Binder edits against a Chitinophagaceae BON domain protein

The target is a BON domain-containing protein from Chitinophagaceae.

Target sequence: MAKLDEKDAARLRAHEDQKIEQEINRKLSAVMAWDTSDIQITIHDGTVLLEGTVADTKAAEQTVLVVFTVRGVRKIENKIRIRRERMASTVSRSDSDFTSMSDEDQEKDKDE

Starting minibinder: QSYIDFLQEAFKELNEAADDPERRRRLYEKYEEKMKDDPRFSPDKYELAVKAMKEFIAELDAD

Computed backbone of the complex, before any changes:
Amino acid sequence: MAKLDEKDAARLRAHEDQKIEQEINRKLSAVMAWDTSDIQITIHDGTVLLEGTVADTKAAEQTVLVVFTVRGVRKIENKIRIRRERMASTVSRSDSDFTSMSDEDQEKDKDE
Amino acid sequence: QSYIDFLQEAFKELNEAADDPERRRRLYEKYEEKMKDDPRFSPDKYELAVKAMKEFIAELDAD
């Protein structure tokens, strides 16, 4: 008796996770502003693990936010890397110290 | 990190209040107010987070 209940509960959780995954994929595939093609999604019991790479920190933040908008997502573990720093040896750096090409773009018209 | 942790807590509470519109409204206002003056939220991050919360709530209200 307990074996059937446990198997049924596991199937329901897997079915719900599959729905969440389909919705995440649908929303990410509709994204046109940044490249989501190297994002890997693993879902278990409402916990979403995001891995892979994106071009910049804004794309990573937007990807996380898109996943948050999917009903049923209970937790997100963000392991997305910025493509230029995938193999960085200085992992103790703070994310606020990330220097990107966007800083140069922001300063092209800056009055110094 | 603390930006993501902040959002994690906000969306966790919003999901728990999925059947309680009054709670959702108070949660949205609470988190929007906290983000508004938080130095960890640049204007761009603030706008993106608010938009995501509004979108989530709007989908719940449509049900």

All structures and outcomes here are model predictions, and none has been checked by experiment.

Trial 1 is Phe11Val, in the binder's first helix, where the phenylalanine packs against target Phe68. Phe11Val — predicted call: much worse. No reliable bound pose emerges. Valine is short and branched, and probably cannot replace the broad contact between two aromatic rings. The starting design remains the current lead.

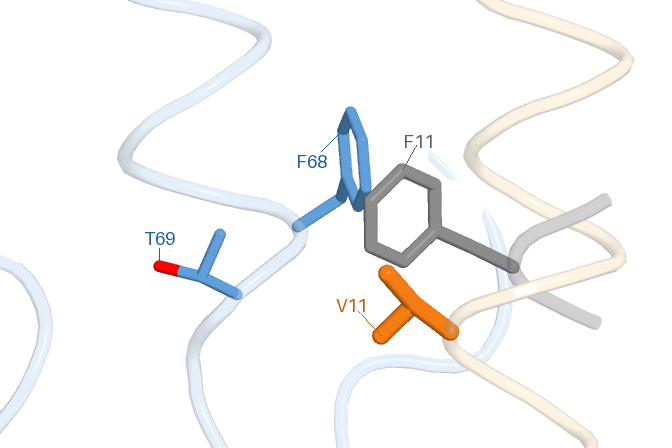
Phe11Val beside target Phe68 and Thr69, with the old side chain gray, the new one orange and target residues blue. Only one of the repeated predictions is pictured each time, with dashes for its possible hydrogen bonds; the discussion ignores those that don't recur across predictions.

Trial 2, Phe11Gln, replaces the same ring on target Phe68. Assuming the binder acquires this edit, the complex is predicted to be far less stable. Again the binder cannot be placed with confidence. Glutamine has more reach than valine, but its polar amide is probably a poor partner for a hydrophobic surface.

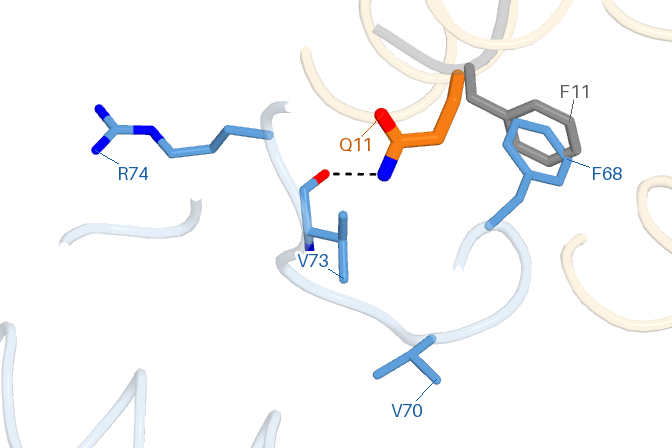
Phe11Gln with target Phe68, Val70, Val73 and Arg74.

Trial 3 is Asn15Arg/Phe56Ser. Binder Asn15, in helix 1, hydrogen bonds to the backbone of the target's Gly72 and Val73, while Phe56, in helix 3, rests on target Thr69 and Arg71. Against the current lead, this variant loses on predicted affinity. Arg15 keeps the Val73 bond and leans on target Arg74, but loses Gly72. Ser56 makes no lasting contact, and binder Leu60 comes off Arg71. The thinner coverage of this target loop may explain the drop, though either edit could be responsible.

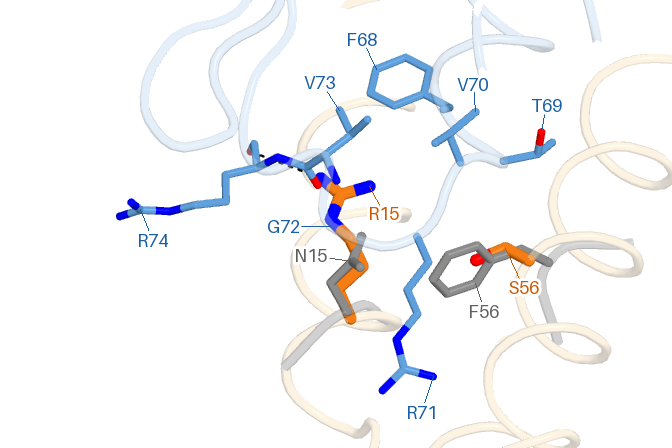
Asn15Arg/Phe56Ser along the target stretch from Phe68 to Arg74.

Trial 4 makes two edits in helix 3, Leu48Ile/Leu60Lys. The leucines pack against target Leu65 and Arg71, respectively. The predicted call: much worse. There is no dependable pose to inspect. Lys60 would bring a positive charge near Arg71, and isoleucine suits a helix less well than leucine, but these are only possible causes.

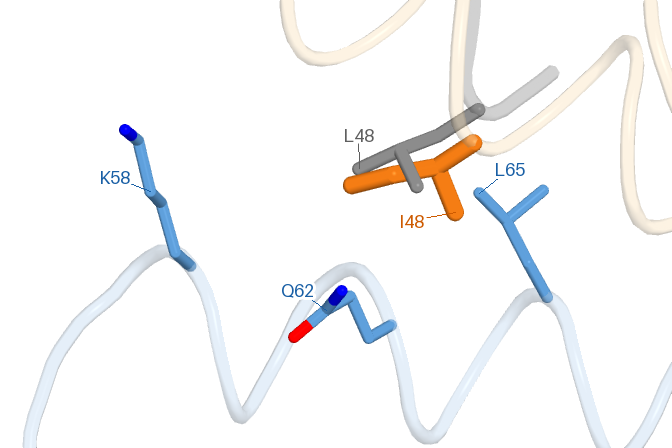
Leu48Ile with target Lys58, Gln62 and Leu65.

Trial 5 is Ile4His/Asn15Ile, both in helix 1. Ile4 touches target Val64, and Asn15 bonds to the backbone of the target loop. With these edits, the complex is expected to be far less stable. No convincing pose is found. Histidine makes a greasy contact more polar, and an isoleucine side chain cannot form hydrogen bonds, so both ends of this binding face may suffer.

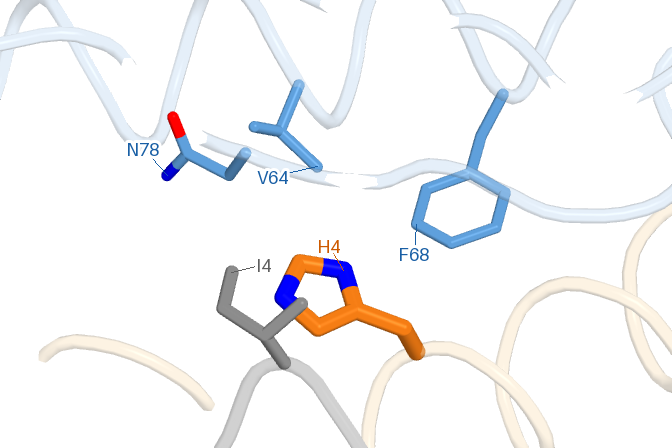
Ile4His with target Val64, Phe68 and Asn78.

Trial 6, Phe11Ala, cuts the side chain that meets target Phe68 down to a methyl group. Against the current lead, the variant loses heavily on predicted affinity. It too lacks a reliable pose. Three single edits here now agree, suggesting that the interface depends on a large nonpolar ring at position 11.

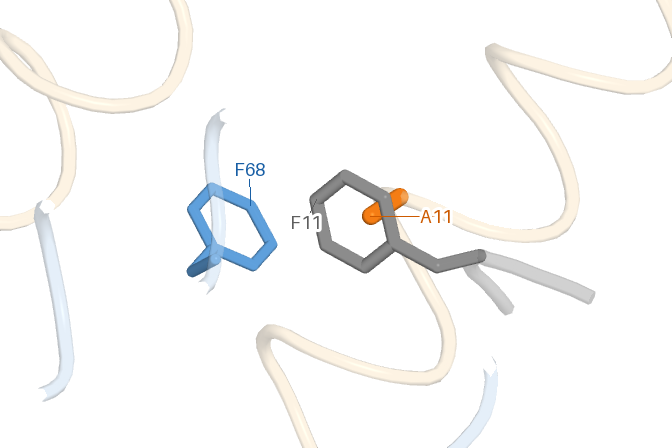
Phe11Ala opposite target Phe68.

Trial 7, Phe11Tyr/Phe56Tyr, adds a hydroxyl to the ring on target Phe68 and to the ring on target Thr69 and Arg71. The predicted call: worse. Both tyrosines keep those partners, but binder Asn15 loses its bond to target Gly72. One of the hydroxyls may be awkward to accommodate, nudging the binder off the loop. The starting design is still the current lead.

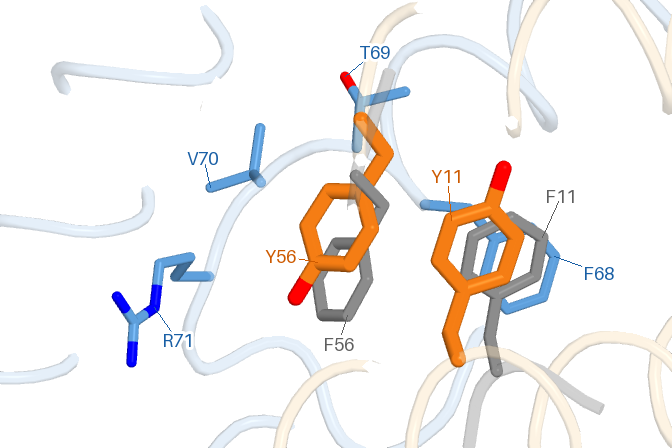
Phe11Tyr/Phe56Tyr with target Phe68, Thr69, Val70 and Arg71.

Trial 8 is Ile4Met/Gln8Asn, in helix 1. Ile4 touches only target Val64. Gln8 packs on target Phe68 and Lys75 and hydrogen bonds to the backbone of Ile76, in a target strand. Assuming the binder acquires both edits, the complex is predicted to be more stable. Met4 reaches Phe68, Ile76 and Asn78 as well as Val64, while Asn8 keeps the glutamine's contacts. A long, flexible methionine plausibly fills the space between the target's helix and strand better, although the shorter amide could also contribute. The pair becomes the current lead.

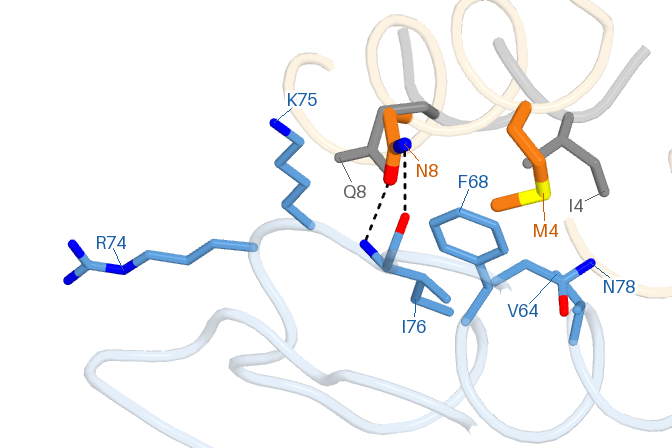
Ile4Met/Gln8Asn with target Val64, Phe68, Arg74, Lys75, Ile76 and Asn78.

Trial 9 is Met4Val/Ala58Glu. Met4 has the contacts just described, and Ala58, in helix 3, has no regular target partner. Against the current lead, this variant loses on predicted affinity. Val4 only grazes target Val64, Phe68 and Ile76, and Glu58 finds no partner either. The pose shifts: binder Phe11 gains target Val73 and Leu48 gains Leu65, but Leu7 leaves Leu65 and Asp63 loses its salt bridge to Arg71. This fits a need for reach at position 4, without ruling out an effect of Glu58.

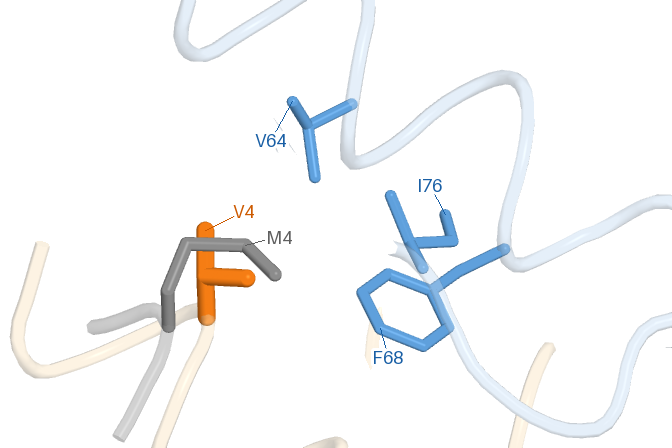
Met4Val with target Val64, Phe68 and Ile76, the old binder overlaid on the new pose.

Trial 10 is Phe11Ile/Asp63Pro. Phe11 sits on target Phe68, and Asp63, at the binder's C-terminus, forms a salt bridge with target Arg71. The predicted call: much worse. The binder moves, and Ile11 touches target Phe68, Val73, Arg74 and Ile76. Binder Ala10 and Met53 now meet Phe68, while Met4 leaves it and Pro63 has no steady contact. More neighbors need not mean a better fit. Losing the ring, the salt bridge or both probably outweighs the new packing.

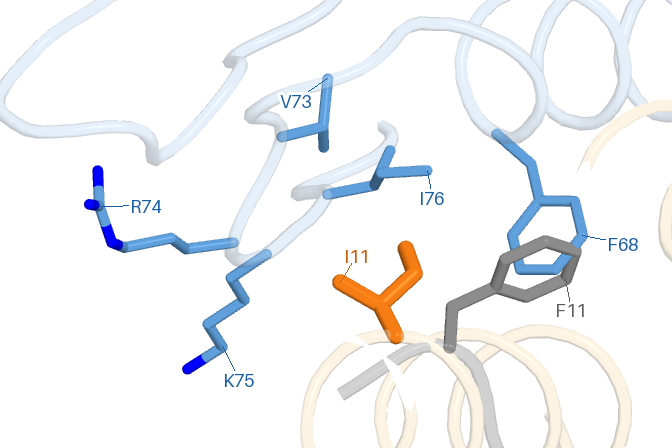
Phe11Ile with target Phe68 and Val73 through Ile76, the old binder overlaid on the new pose.

Trial 11 is Lys45Arg, in helix 3, where the lysine lies against target Glu61 and forms a salt bridge with it. With this edit, the modelled complex is more stable. Arg45 keeps both interactions, and binder Glu55 gains a contact with target Thr69. Arginine's flat guanidinium group can engage both oxygens of a carboxylate, which may give a better bridge. The edit joins the current lead.

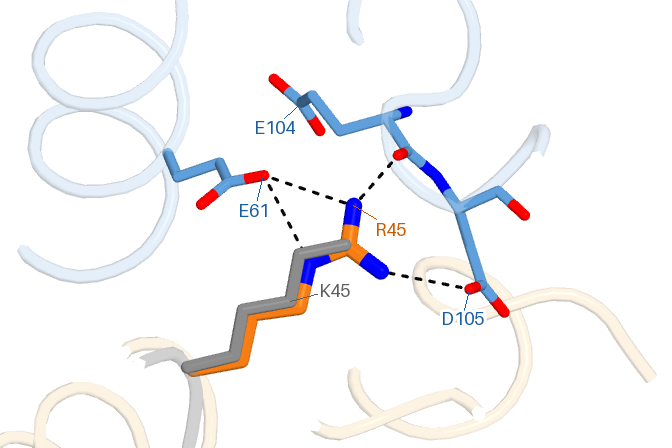
Lys45Arg with target Glu61, Glu104 and Asp105, the old binder overlaid on the new pose.

Trial 12 is Phe56Leu, in helix 3, where the ring now contacts only target Thr69. Against the current lead, the variant wins on predicted affinity. Leu56 packs on Thr69 and Arg71, and binder Phe11 adds target Leu65. A more compact hydrophobe may let the helices settle closer. That would fit the earlier pairs containing tiny, polar serine or bulkier tyrosine here, though neither tested this position alone. Leu56 is carried forward.

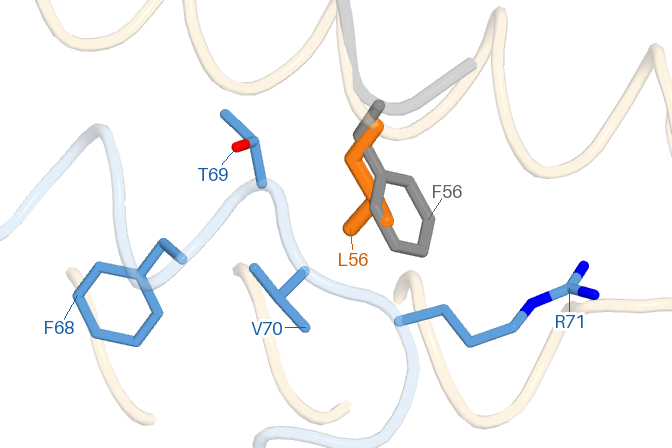
Phe56Leu with target Phe68, Thr69, Val70 and Arg71.

Trial 13 is Asn15Gln/Lys54Arg. Asn15 bonds to the backbone of target Gly72 and Val73, while Lys54, in helix 3, makes no consistent target contact. The predicted call: better. Gln15 keeps both bonds, adds one to the backbone of Val70, and packs against Arg71 and Gly72. Binder Asn8 also regains contact with target Phe68, and Arg54 stays unengaged. An extra methylene seems to carry the amide further into the loop, offering a fit that arginine and isoleucine lack. Gln15 is the likelier contributor, but it is not tested alone, and both edits enter the current lead.

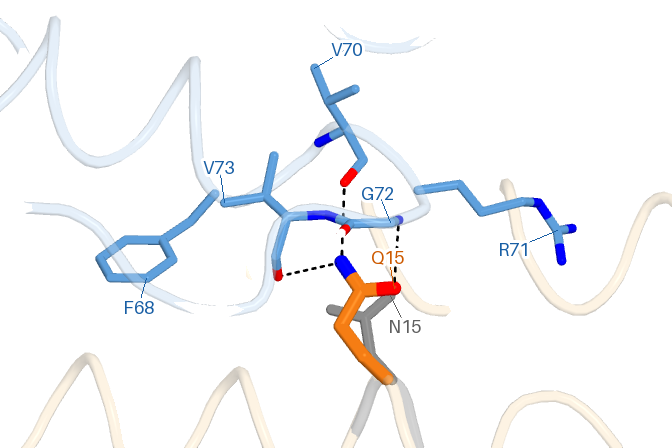
Asn15Gln with target Phe68 and Val70 through Val73.

Trial 14 is Tyr3Trp/Phe11Tyr, in helix 1. Tyr3 just brushes target Glu61 and Leu65, and Phe11 packs on Leu65 and Phe68. Assuming the binder acquires this pair, the complex is predicted to be far less stable. Trp3 rests on Glu61, while Tyr11 keeps only Phe68. Binder Leu7 loses Leu65, and Arg45 loses its packing on Glu61. The larger tryptophan may crowd this area, and the hydroxyl may disturb the hydrophobic patch. Both variants containing Tyr11 fare worse, but each carries a second edit.

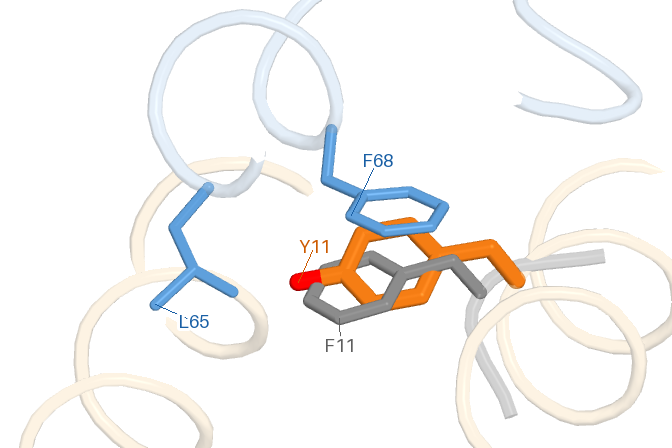
Phe11Tyr with target Leu65 and Phe68.

Trial 15 is Pro21Ala/Leu48Ala. Pro21, in helix 2, has no steady contact with the target, and Leu48 packs on target Gln62 and Leu65. Against the current lead, the variant roughly ties on predicted affinity. Ala21 remains uninvolved, Ala48 hardly reaches Leu65, and binder Tyr3 picks up target Glu61. Leu48 may therefore matter less than its contacts suggest, unless the other changes compensate. Neither edit is kept.

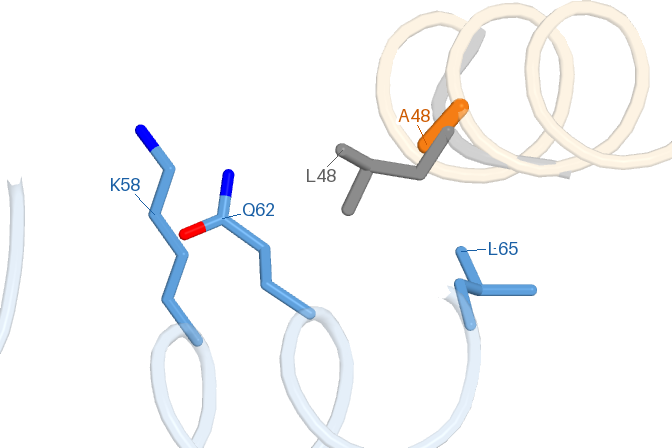
Leu48Ala with target Lys58, Gln62 and Leu65.

Trial 16 is Arg45Gly/Leu48Ile, in helix 3. Arg45 packs on target Glu61 and pairs with its charge, and Leu48 lies on Gln62 and Leu65. The predicted call: worse. Gly45 scarcely contacts Glu61, while Ile48 keeps the leucine's partners and adds target Lys58. Binder Asp44 gains a salt bridge with Lys58, and Ala49 meets Leu65. These gains apparently cannot offset the lost Glu61 bridge, glycine's tendency to loosen a helix, or a possible cost of isoleucine. The current lead stands.

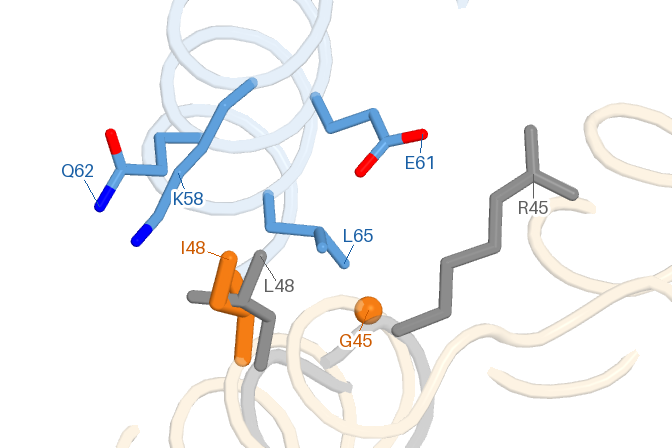
Arg45Gly/Leu48Ile with target Lys58, Glu61, Gln62 and Leu65.

The best design overall comes from trial 13 and carries Ile4Met/Gln8Asn/Asn15Gln/Lys45Arg/Lys54Arg/Phe56Leu. It is predicted to bind far better than the starting design, with a confidently modelled interface.

Final sequence: QSYMDFLNEAFKELQEAADDPERRRRLYEKYEEKMKDDPRFSPDRYELAVKAMRELIAELDAD

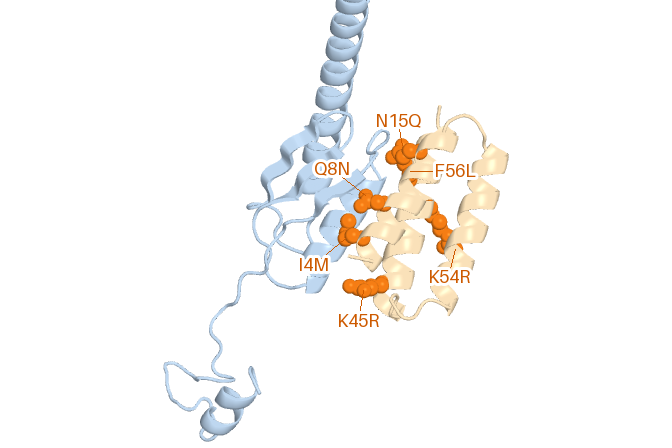
The final complex, with the target pale blue, the binder pale orange and side chains that differ from the start shown as orange spheres.

For this target, the predictions favor covering the hydrophobic patch around Val64, Leu65 and Phe68 with binder helix 1. Phenylalanine at position 11 has the strongest support, alongside Leu7 and a long, flexible methionine at position 4. They also favor amides that meet exposed target backbone: Asn8 at Ile76, and Gln15 at Val70, Gly72 and Val73.

On binder helix 3, the predictions favor arginine at 45 opposite target Glu61 and a medium hydrophobe, leucine, at 56 against Thr69. Binder Leu48 and Ala52 cover target Leu65, with position 48 apparently tolerating alanine. Binder Glu55 rests on Thr69 and Leu60 on Arg71, while Glu59 bridges to target Lys27 and bonds through backbone to Arg71, despite lying near the like-charged Glu23.

The clearest things to avoid are small or polar replacements for Phe11. On weaker evidence from paired edits, the predictions also disfavor tyrosine or isoleucine at 11, valine or histidine at 4, losing the amide at 15, glycine at 45, and lysine at 60 beside the target's Arg71.